Mutating an antibody Fv against a putative monooxygenase

The target is a putative monooxygenase from Paracoccaceae, possibly a single domain of it: MALTILAQVRAVSGTEDQTRAEMTKLLAPTRAEAGCLFYDFYADNNDPCLFLFFEEWESRAHLEAHLQSPHLQACRAATADLGLTWVVNELSKVE

The starting Fv, with VH and VL each numbered sequentially, is: VH: QVQLVQSGAEVKKPGSSVKVSCKASGYTFTDNAINWVRQAPGQGLEWMGWIDPETGLIYYNPKFKGRVTITADKSTSTAYMELSSLRSEDTAVYYCARYEWGVGMDYWGQGTTVTVSS VL: DIVMTQSPDSLAVSLGERATINCRSSQSLPYMFGGYFLEWYQQKPGQPPKLLIYKASTRASGVPDRFSGSGSGTDFTLTISSLQAEDVAVYYCFHSQSGSLTFGGGTKVEIK

This is the structural model for those sequences.
Amino acid sequence: MALTILAQVRAVSGTEDQTRAEMTKLLAPTRAEAGCLFYDFYADNNDPCLFLFFEEWESRAHLEAHLQSPHLQACRAATADLGLTWVVNELSKVE
Amino acid sequence: QVQLVQSGAEVKKPGSSVKVSCKASGYTFTDNAINWVRQAPGQGLEWMGWIDPETGLIYYNPKFKGRVTITADKSTSTAYMELSSLRSEDTAVYYCARYEWGVGMDYWGQGTTVTVSS
Amino acid sequence: DIVMTQSPDSLAVSLGERATINCRSSQSLPYMFGGYFLEWYQQKPGQPPKLLIYKASTRASGVPDRFSGSGSGTDFTLTISSLQAEDVAVYYCFHSQSGSLTFGGGTKVEIK
């Protein structure tokens, strides 16, 4: 069953540019993963500290493999001291 | 009732391989991932890897990369873990556990003792 | 890799008193799907582990009220509000999402 994911990452003020740069590095390798249907990155137009990923995965197992990927681990290491907070939702399309 | 029953104790020589089985019953085998966890004598728990029986996707702890092979047979509702090139440090109890998404490893096998001695 | 660090390594508590076990992750854990994928397991001698708490604070079925979990981000706590004799065990935290699936080093709880 395909999974629709909205991930919000919130940067601490003053780390927005570094956060954006590190998150952008995820795009190409994530889109190349098995089971990645799409993986799109957004910056909020009103809150410069808020970024979002809109994603779709073929299955929960594919999402779990992504969460263990080398590129995501590298991103977590590169941003470890930035105080980022993540909120991740699994969504059902209403209409 | 959910039950995971593992194969019996093994005594192995260094350099050989061991294959532990984990037979599931009481639920639809393909609904849940199976995890493998080991515990050396007097030591903590160590996660080894996980398989989704529905899709066949597998994730291994990098520590065991190249030595561990996890498989599942849907027709017998049985998961397997094979560890190759055994060393004395691989002496441990090996557990299988069912993973329930959003909950955790809610049911565990009884454990399989593997002893590696020369 | 995310490292899960438990403290203390061992803990002696009088019957009926509170036991507090800490688990710290090397990085902030994501808040996902209504919680933190942080679990607590109890292991008695000679037995497989038993799930006590999931999503940091939700008790598993059949787990007594004296067990509670709390925390967010990097700092998580298991509390036994009134220690009973049958609670003598080793307790492990486990991170079950993103980065790596890994256990803390364990905390042995004993009767003082």
């Amino acid at each position: 069953m395909a999974l629709t994911i909205l991930a919000q990452v919130r940067a601490v003020s003053g780390t927005e540019d570094q956060t954006r740069a590190e998150m952008t590095k995820l795009l190409a390798p994530t889109r190349a993963e098995a089971g990645c249907l799409f993986y799109d990155f957004y910056a909020d137009n009103n809150d410069p500290c808020l970024f979002l990923f809109f994603e779709e995965w073929e299955s929960r197992a594919h999402l779990e493999a992504h969460l263990q990927s080398p590129h995501l681990q590298a991103c977590r290491a590169a941003t470890a001291d930035l105080g980022l907070t993540w909120v991740v939702n699994e969504l059902s399309k209403v209409e | 009732q959910v039950q995971l029953v593992q194969s019996g104790a093994e005594v192995k020589k260094p350099g050989s391989s061991v294959k532990v089985s984990c037979k599931a019953s009481g639920y639809t085998f393909t609904d849940n991932a199976i995890n493998w966890v080991r515990q050396a004598p007097g030591q903590g728990l160590e996660w080894m890897g996980w398989i989704d029986p529905e899709t066949g996707l597998i994730y291994y702890n990098p520590k065991f990369k190249g030595r561990v092979t996890i498989t599942a047979d849907k027709s017998t509702s049985t998961a397997y873990m094979e560890l190759s090139s055994l060393r004395s440090e691989d002496t441990a109890v090996y557990y299988c556990a069912r993973y329930e998404w959003g909950v955790g490893m809610d049911y565990w096998g009884q454990g399989t003792t593997v002893t590696v001695s020369s | 890799d995310i490292v899960m660090t438990q403290s203390p390594d061992s803990l002696a508590v009088s019957l009926g008193e509170r036991a507090t076990i800490n688990c710290r992750s090397s990085q902030s854990l994501p808040y996902m799907f209504g919680g933190y994928f942080l679990e607590w397991y109890q292991q008695k001698p000679g037995q497989p582990p038993k799930l006590l708490i999931y999503k940091a604070s939700t008790r598993a079925s059949g787990v007594p009220d004296r067990f509670s979990g709390s925390g967010s981000g990097t700092d998580f706590t298991l509390t036994i509000s009134s220690l009973q004799a049958e609670d003598v065990a080793v307790y492990y935290c486990f991170h079950s999402q993103s980065g790596s699936l890994t256990f803390g080093g364990g905390t042995k709880v004993e009767i003082k």

All structures and binding effects described here are computed predictions, and none has been measured.

Step 1 combines VH W50N in CDR-H2 with VL P30Y in CDR-L1, and is predicted to diminish binding greatly. In the starting Fv, VH W50 rests against target E64, while VL P30 only grazes target R76 and W86. The variant cannot be placed reliably on the target. Removing a broad ring or freeing a backbone that proline restrained could each be responsible. The starting Fv remains the parent sequence.

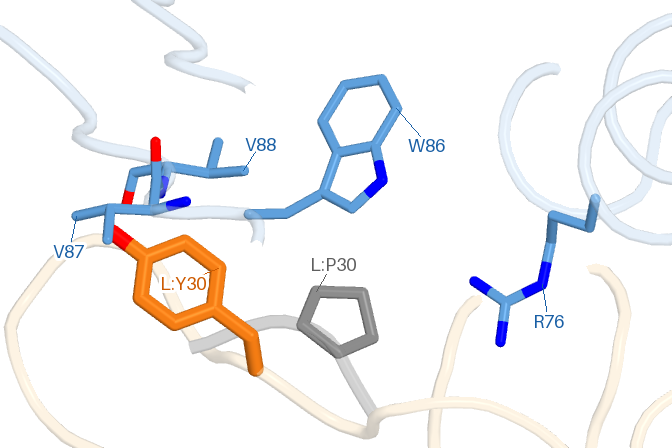
VL P30Y, with the variant laid onto the earlier pose, near target R76, W86, V87 and V88; the old side chain is gray, the new one orange and the target blue. Each close-up shows one of several predicted models, with close polar atoms joined by dashes; the discussion ignores those that don't recur across predictions.

Step 2 makes VH L57R in CDR-H2 and VL G99L in CDR-L3, and predicted binding is reduced. VH L57 lies against target H62. VL G99 uses its backbone to hydrogen bond with target Q73 and the backbone of L67. No dependable complex emerges for the variant, though a side chain at VL 99 might obstruct the close approach that glycine allows. Neither mutation is kept.

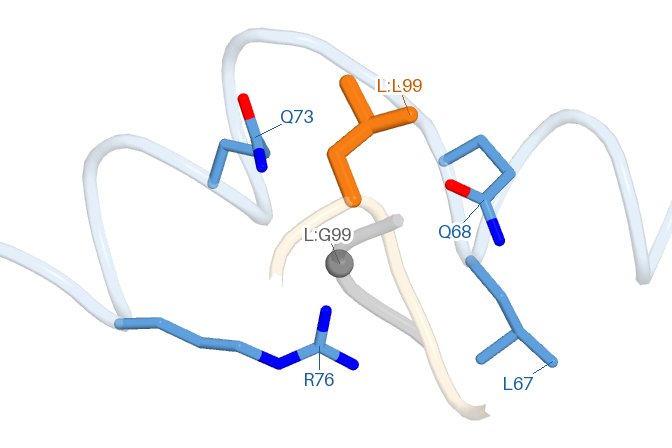
VL G99L with target L67, Q68, Q73 and R76.

In step 3, VH A33K in CDR-H1 and VL S98Y in CDR-L3 are expected to enhance affinity greatly. VH A33 has no lasting contact, whereas the long, positive lysine lies along target E64 and forms a salt bridge with it. VL Y98 replaces serine's hydrogen bond to target R76 with packing against that residue. VH T55 also reaches target H62, and VL Q97 hydrogen bonds to E64. The charge pair is an attractive explanation, but the mutations share the credit. Both enter the parent sequence.

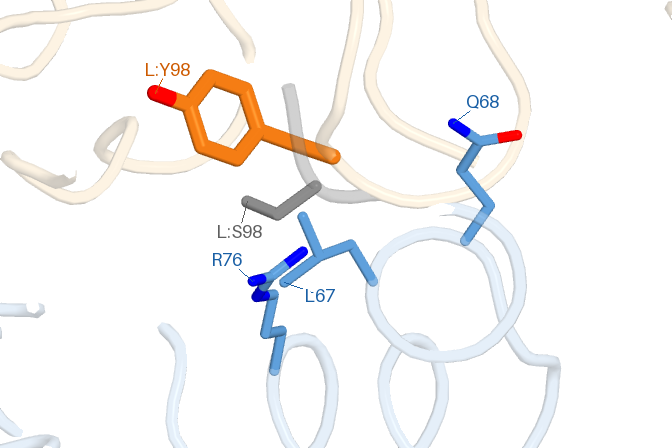
VL S98Y with target L67, Q68 and R76.

Step 4 pairs VL Y31K in CDR-L1 with VL Y98L and is computed to be unfavorable. VL Y31 skims target W86 to V88, while K31 makes backbone hydrogen bonds with W86 and V88. VL L98 keeps the contact with target R76 and adds L67. However, neighboring VL Q97 loses its packing on target E64 and its hydrogen bond to Q68, which may outweigh those gains. The parent sequence stays as it is.

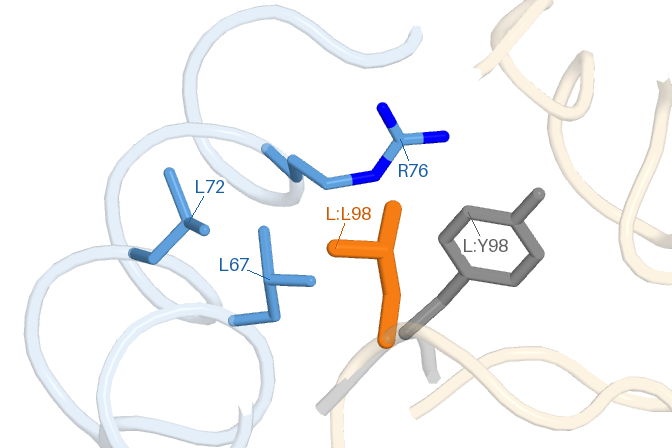
VL Y98L with target L67, L72 and R76.

With VH Y59W in CDR-H2 and VL F33S in CDR-L1, step 5 is expected to hurt binding. VL F33 nestles among target I5, L63, V88, N89 and E90, where strands meet a helix. Serine is too small to cover this partly hydrophobic patch and only brushes V88. VH W59 touches target L67 and Q68 but lacks tyrosine's hydrogen bond to the Q68 backbone. Either loss could matter, and the pair is discarded.

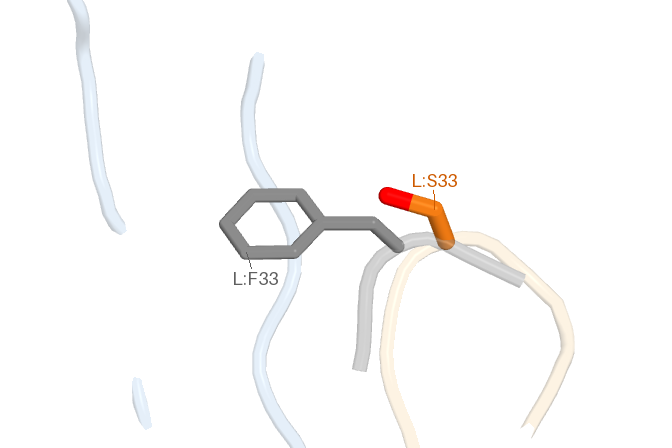
VL F33S, with the old binder laid onto the new pose and no target residue close enough to be drawn.

Step 6 introduces VH K33G and VL Y31P, and predicted binding is sharply reduced. The variant has no credible placement on the target. Glycine cannot supply the salt bridge that VH K33 makes with target E64. VL Y31 has only glancing contacts, but proline restricts the loop and removes a backbone hydrogen bond donor near the target strand. Neither change is retained.

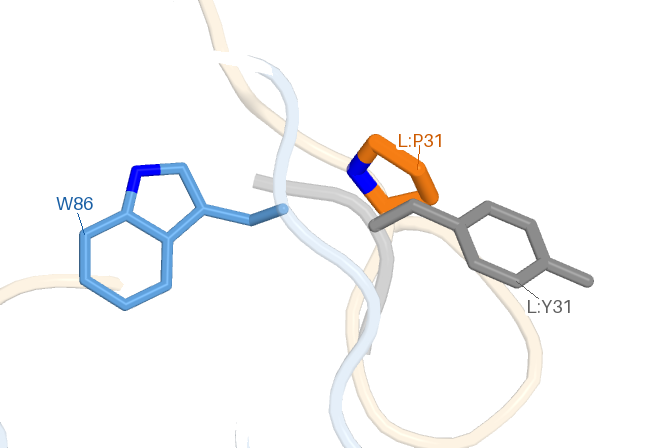
VL Y31P with target W86.

Step 7, VH W101Q in CDR-H3 with VL S100W in CDR-L3, is predicted to diminish binding. VH W101 covers target R60 and E64, which the slimmer glutamine hardly reaches. VH K33 and W50 also lose their packing on E64, and VH D52 now sits near that like charge. VL W100 gains contact with target R76, where serine only skirted Q68 and Q73, but this apparently does not compensate. The pair is dropped.

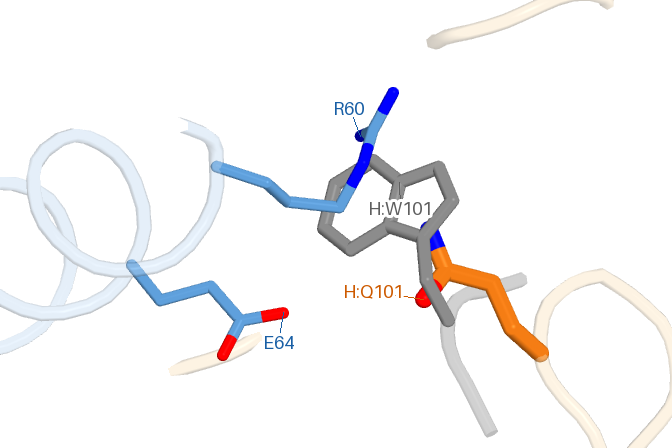
VH W101Q with target R60 and E64.

In step 8, VH L57E and VL Q27I in CDR-L1 are expected to reduce affinity. VH L57 packs against target A61 and H62, while glutamate makes only marginal contact, and VH D52 and T55 lose their hold on the same residues. VL 27 is peripheral, grazing target R76 as either glutamine or isoleucine. Together with step 2, this suggests that leucine suits VH 57 better than a charged residue. The parent sequence is unaltered.

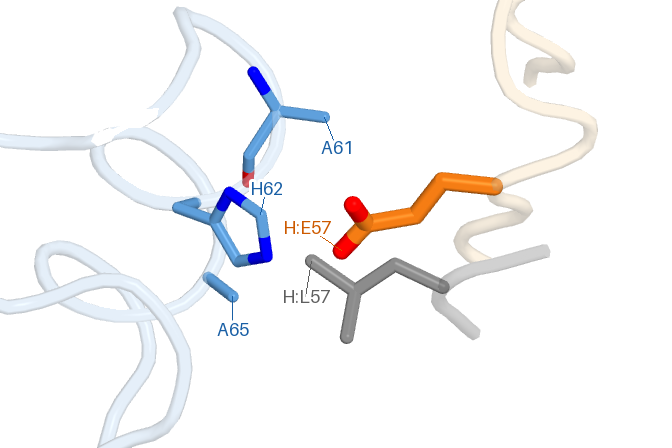
VH L57E with target A61, H62 and A65.

Step 9 changes CDR-L3 with VL Q97L and VL S100T, and predicted binding is improved. Leucine gives up glutamine's hydrogen bonds to target E64 and Q68 but keeps the packing on L67, a natural hydrophobic partner. VL T100, like serine, stays at the fringe near target Q73. Elsewhere, VH W50 gains target A61, VH Y59 gains A65 and VL F33 gains L67, although it loses I5. A better seating against the helix may explain the result. Both mutations join the parent sequence.

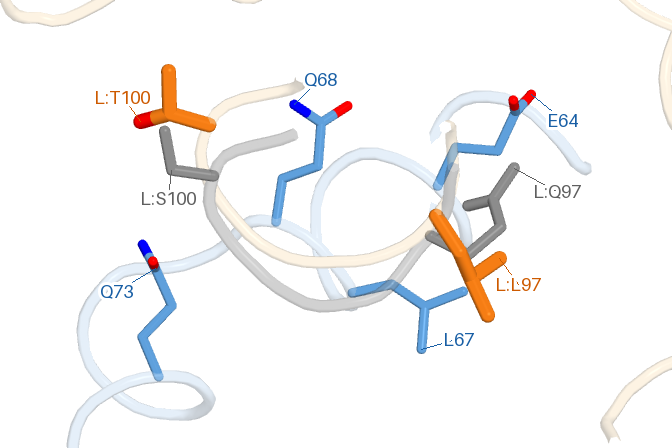
VL Q97L and S100T with target E64, L67, Q68 and Q73.

Step 10 brings together VH W101A and VL Y98Q, and is computed to be strongly unfavorable. In the parent sequence, VH W101 lies on target R60 and E64, and VL Y98 on target L67, L72 and R76. The variant's position is too uncertain to assign contacts. Losing both rings probably removes much packing surface, and the parent sequence keeps them.

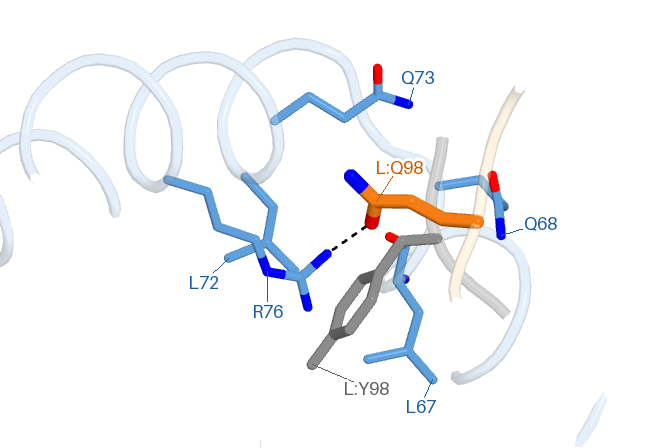
VL Y98Q with target L67, Q68, L72, Q73 and R76.

Step 11 applies VL Y31K and VL Y98L to the current parent sequence, and the pair is predicted to boost binding. Neither tyrosine nor lysine at VL 31 holds a steady contact. VL L98 packs on target L67 and R76, giving up L72, and VL F33 regains target I5. These same mutations were computed to be unfavorable in step 4, where they disturbed the contacts of VL Q97. With leucine now at VL 97, that cost may no longer apply. A mutation's effect can thus depend on its neighbors. Both are carried forward.

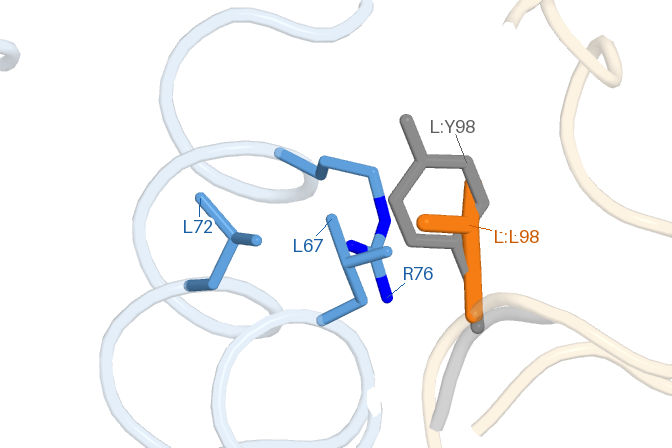
VL Y98L with target L67, L72 and R76.

Step 12 restores two starting residues through VL L97Q and VL L98S, and is expected to reduce affinity greatly. VL Q97 fails to keep leucine's contact with target L67. VL S98 still touches L67 and hydrogen bonds to target R76 in place of packing on it. VH W50 loses target A61 and its hydrogen bond to Q68. The leucines therefore seem to help seat both chains, and they stay in the parent sequence.

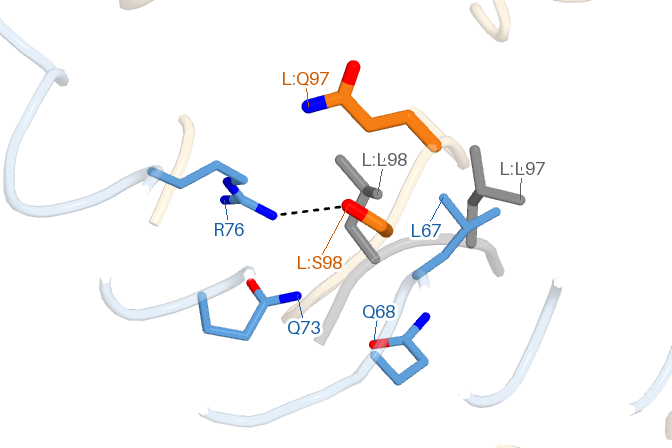
VL L98S and L97Q with target L67, Q68, Q73 and R76.

Step 13 makes VH W101L and, in CDR-L3, VL L101G, and predicted binding is much reduced. No convincing complex is obtained. Leucine offers less surface than VH W101 presents to target R60 and E64, and glycine removes the side chain that VL L101 rests on target Q68. Both could weaken the grip on the helix, and neither is adopted.

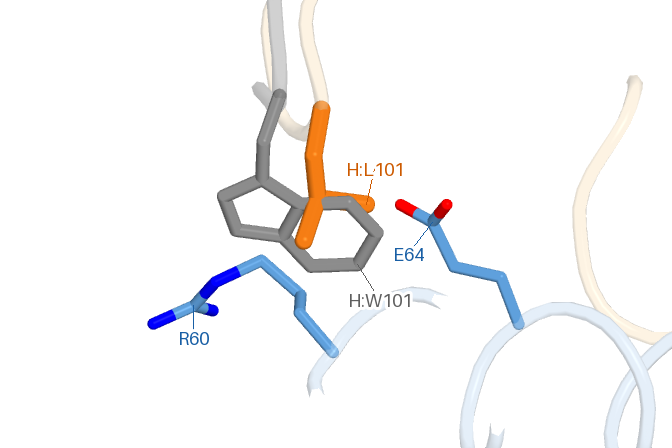
VH W101L with target R60 and E64.

In step 14, VH Y59S and VL L97H are expected to hurt binding badly. VH Y59 packs on target A65 and Q68 and hydrogen bonds to the Q68 backbone. Serine still makes a hydrogen bond to Q68 but loses the packing. VL H97 touches target L67 as leucine does, though with a more polar ring. Since tryptophan in step 5 also accompanied a predicted loss, VH 59 may need both tyrosine's ring and its hydroxyl. The variant is set aside.

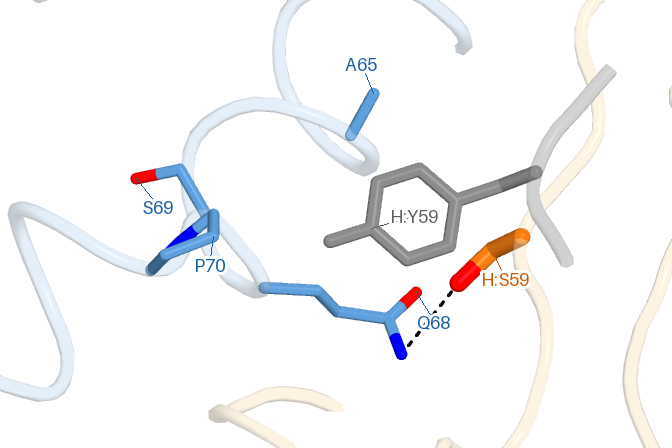
VH Y59S with target A65, Q68, S69 and P70.

Step 15 combines VL F33R with VL G99F and is predicted to diminish binding severely. VL F33 sits among target I5, L63, L67, V88 and E90, while the VL G99 backbone hydrogen bonds to target L67 and Q68. The variant finds no trustworthy binding position. Arginine would bring charge into a mostly nonpolar patch, and phenylalanine, like leucine in step 2, may crowd the glycine site. The parent sequence stands.

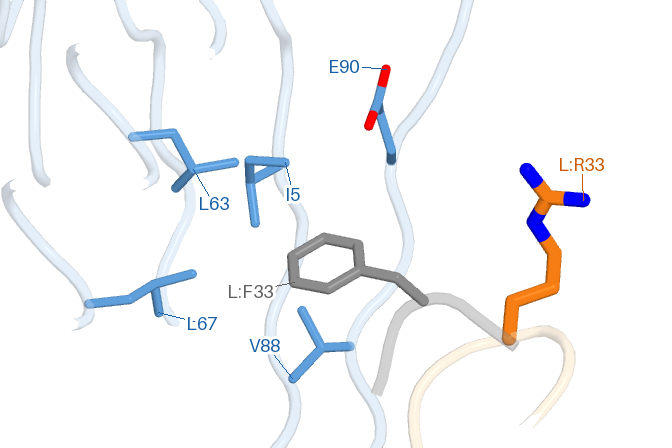
VL F33R, with the variant laid onto the earlier pose, near target I5, L63, L67, V88 and E90.

For step 16, VH W50S with VH W101Y, predicted binding is greatly reduced. VH W50 spans target A61, E64 and A65 and hydrogen bonds to Q68, whereas serine makes no stable contact. VH Y101 preserves the packing on target R60 and E64 and adds a hydrogen bond to R60, so the loss at VH 50 is the likelier cause. VH K33 also stops packing on E64, and VH D52 lies near that like charge. Both tryptophans are retained.

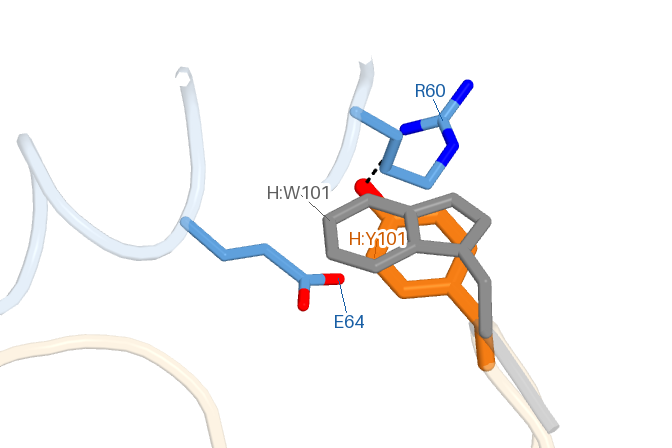
VH W101Y with target R60 and E64.

Step 17 introduces VL F33E and VL L97I, and is computed to be highly unfavorable. VL E33 makes a backbone hydrogen bond with target V88, but it loses phenylalanine's hydrophobic packing and places a negative charge beside target E90. VL I97 keeps leucine's contact with target L67, which points to the glutamate as the more probable cause. Neither mutation is taken up.

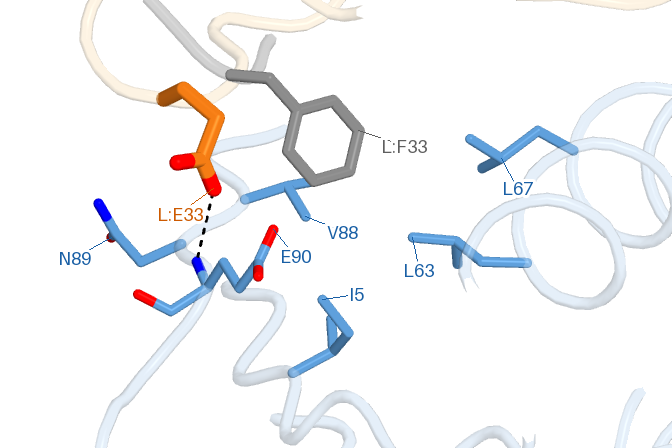
VL F33E with target I5, L63, L67, V88, N89 and E90.

In step 18, VH Y99L in CDR-H3 and VL F33Y are expected to reduce affinity markedly. VH Y99 only grazes target E64 and leucine has no steady contact, yet VH K33 and W50 both lose their packing on E64, so the tyrosine may support them. VL Y33 hydrogen bonds to target E90 and the V88 backbone but no longer packs on I5, L63, L67 or V88. Even an added hydroxyl may draw the ring out of this patch. The parent sequence is kept.

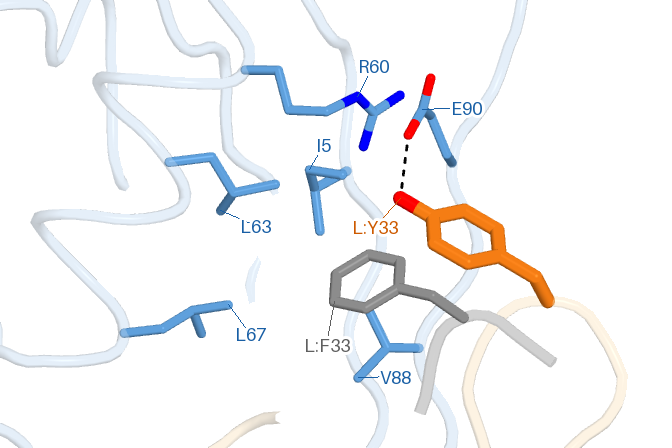
VL F33Y with target I5, R60, L63, L67, V88 and E90.

The best design is the one from step 11, which carries VH A33K and VL Y31K, Q97L, S98L and S100T. Its predicted binding is greatly improved over the starting Fv, and its interface is modelled with confidence.

Its sequence is: VH: QVQLVQSGAEVKKPGSSVKVSCKASGYTFTDNKINWVRQAPGQGLEWMGWIDPETGLIYYNPKFKGRVTITADKSTSTAYMELSSLRSEDTAVYYCARYEWGVGMDYWGQGTTVTVSS VL: DIVMTQSPDSLAVSLGERATINCRSSQSLPKMFGGYFLEWYQQKPGQPPKLLIYKASTRASGVPDRFSGSGSGTDFTLTISSLQAEDVAVYYCFHSLLGTLTFGGGTKVEIK

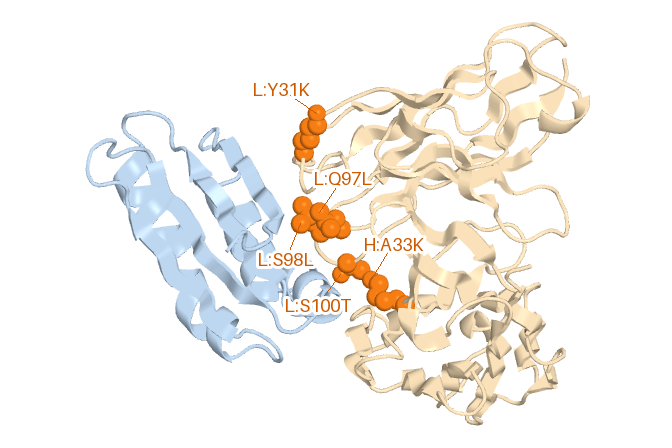
The whole final complex, with the target pale blue, the binder pale orange and the side chains that differ from the start as orange spheres.

The predictions favor a binder that grips the target helix from R60 to Q68 and reaches onto the adjacent strands. Target E64 is best met by a positive lysine at VH 33, flanked by tryptophans at VH 50 and 101. Leucine at VH 57 suits target A61 and H62, while tyrosine at VH 59 and leucine at VL 101 suit Q68. In VL, the predictions favor phenylalanine at 33 for the hydrophobic patch of target I5, L63, L67 and V88, leucines at 97 and 98 against L67, and glycine at 99 for backbone hydrogen bonds to the helix.

They disfavor shrinking the large aromatic residues, adding bulk at VL 99, putting polar or charged groups at VL 33, and bringing acidic side chains close to target E64 or E90. New hydrogen bonds generally do not make up for lost packing here. Because mutations were made in pairs, these preferences for individual positions remain inferences.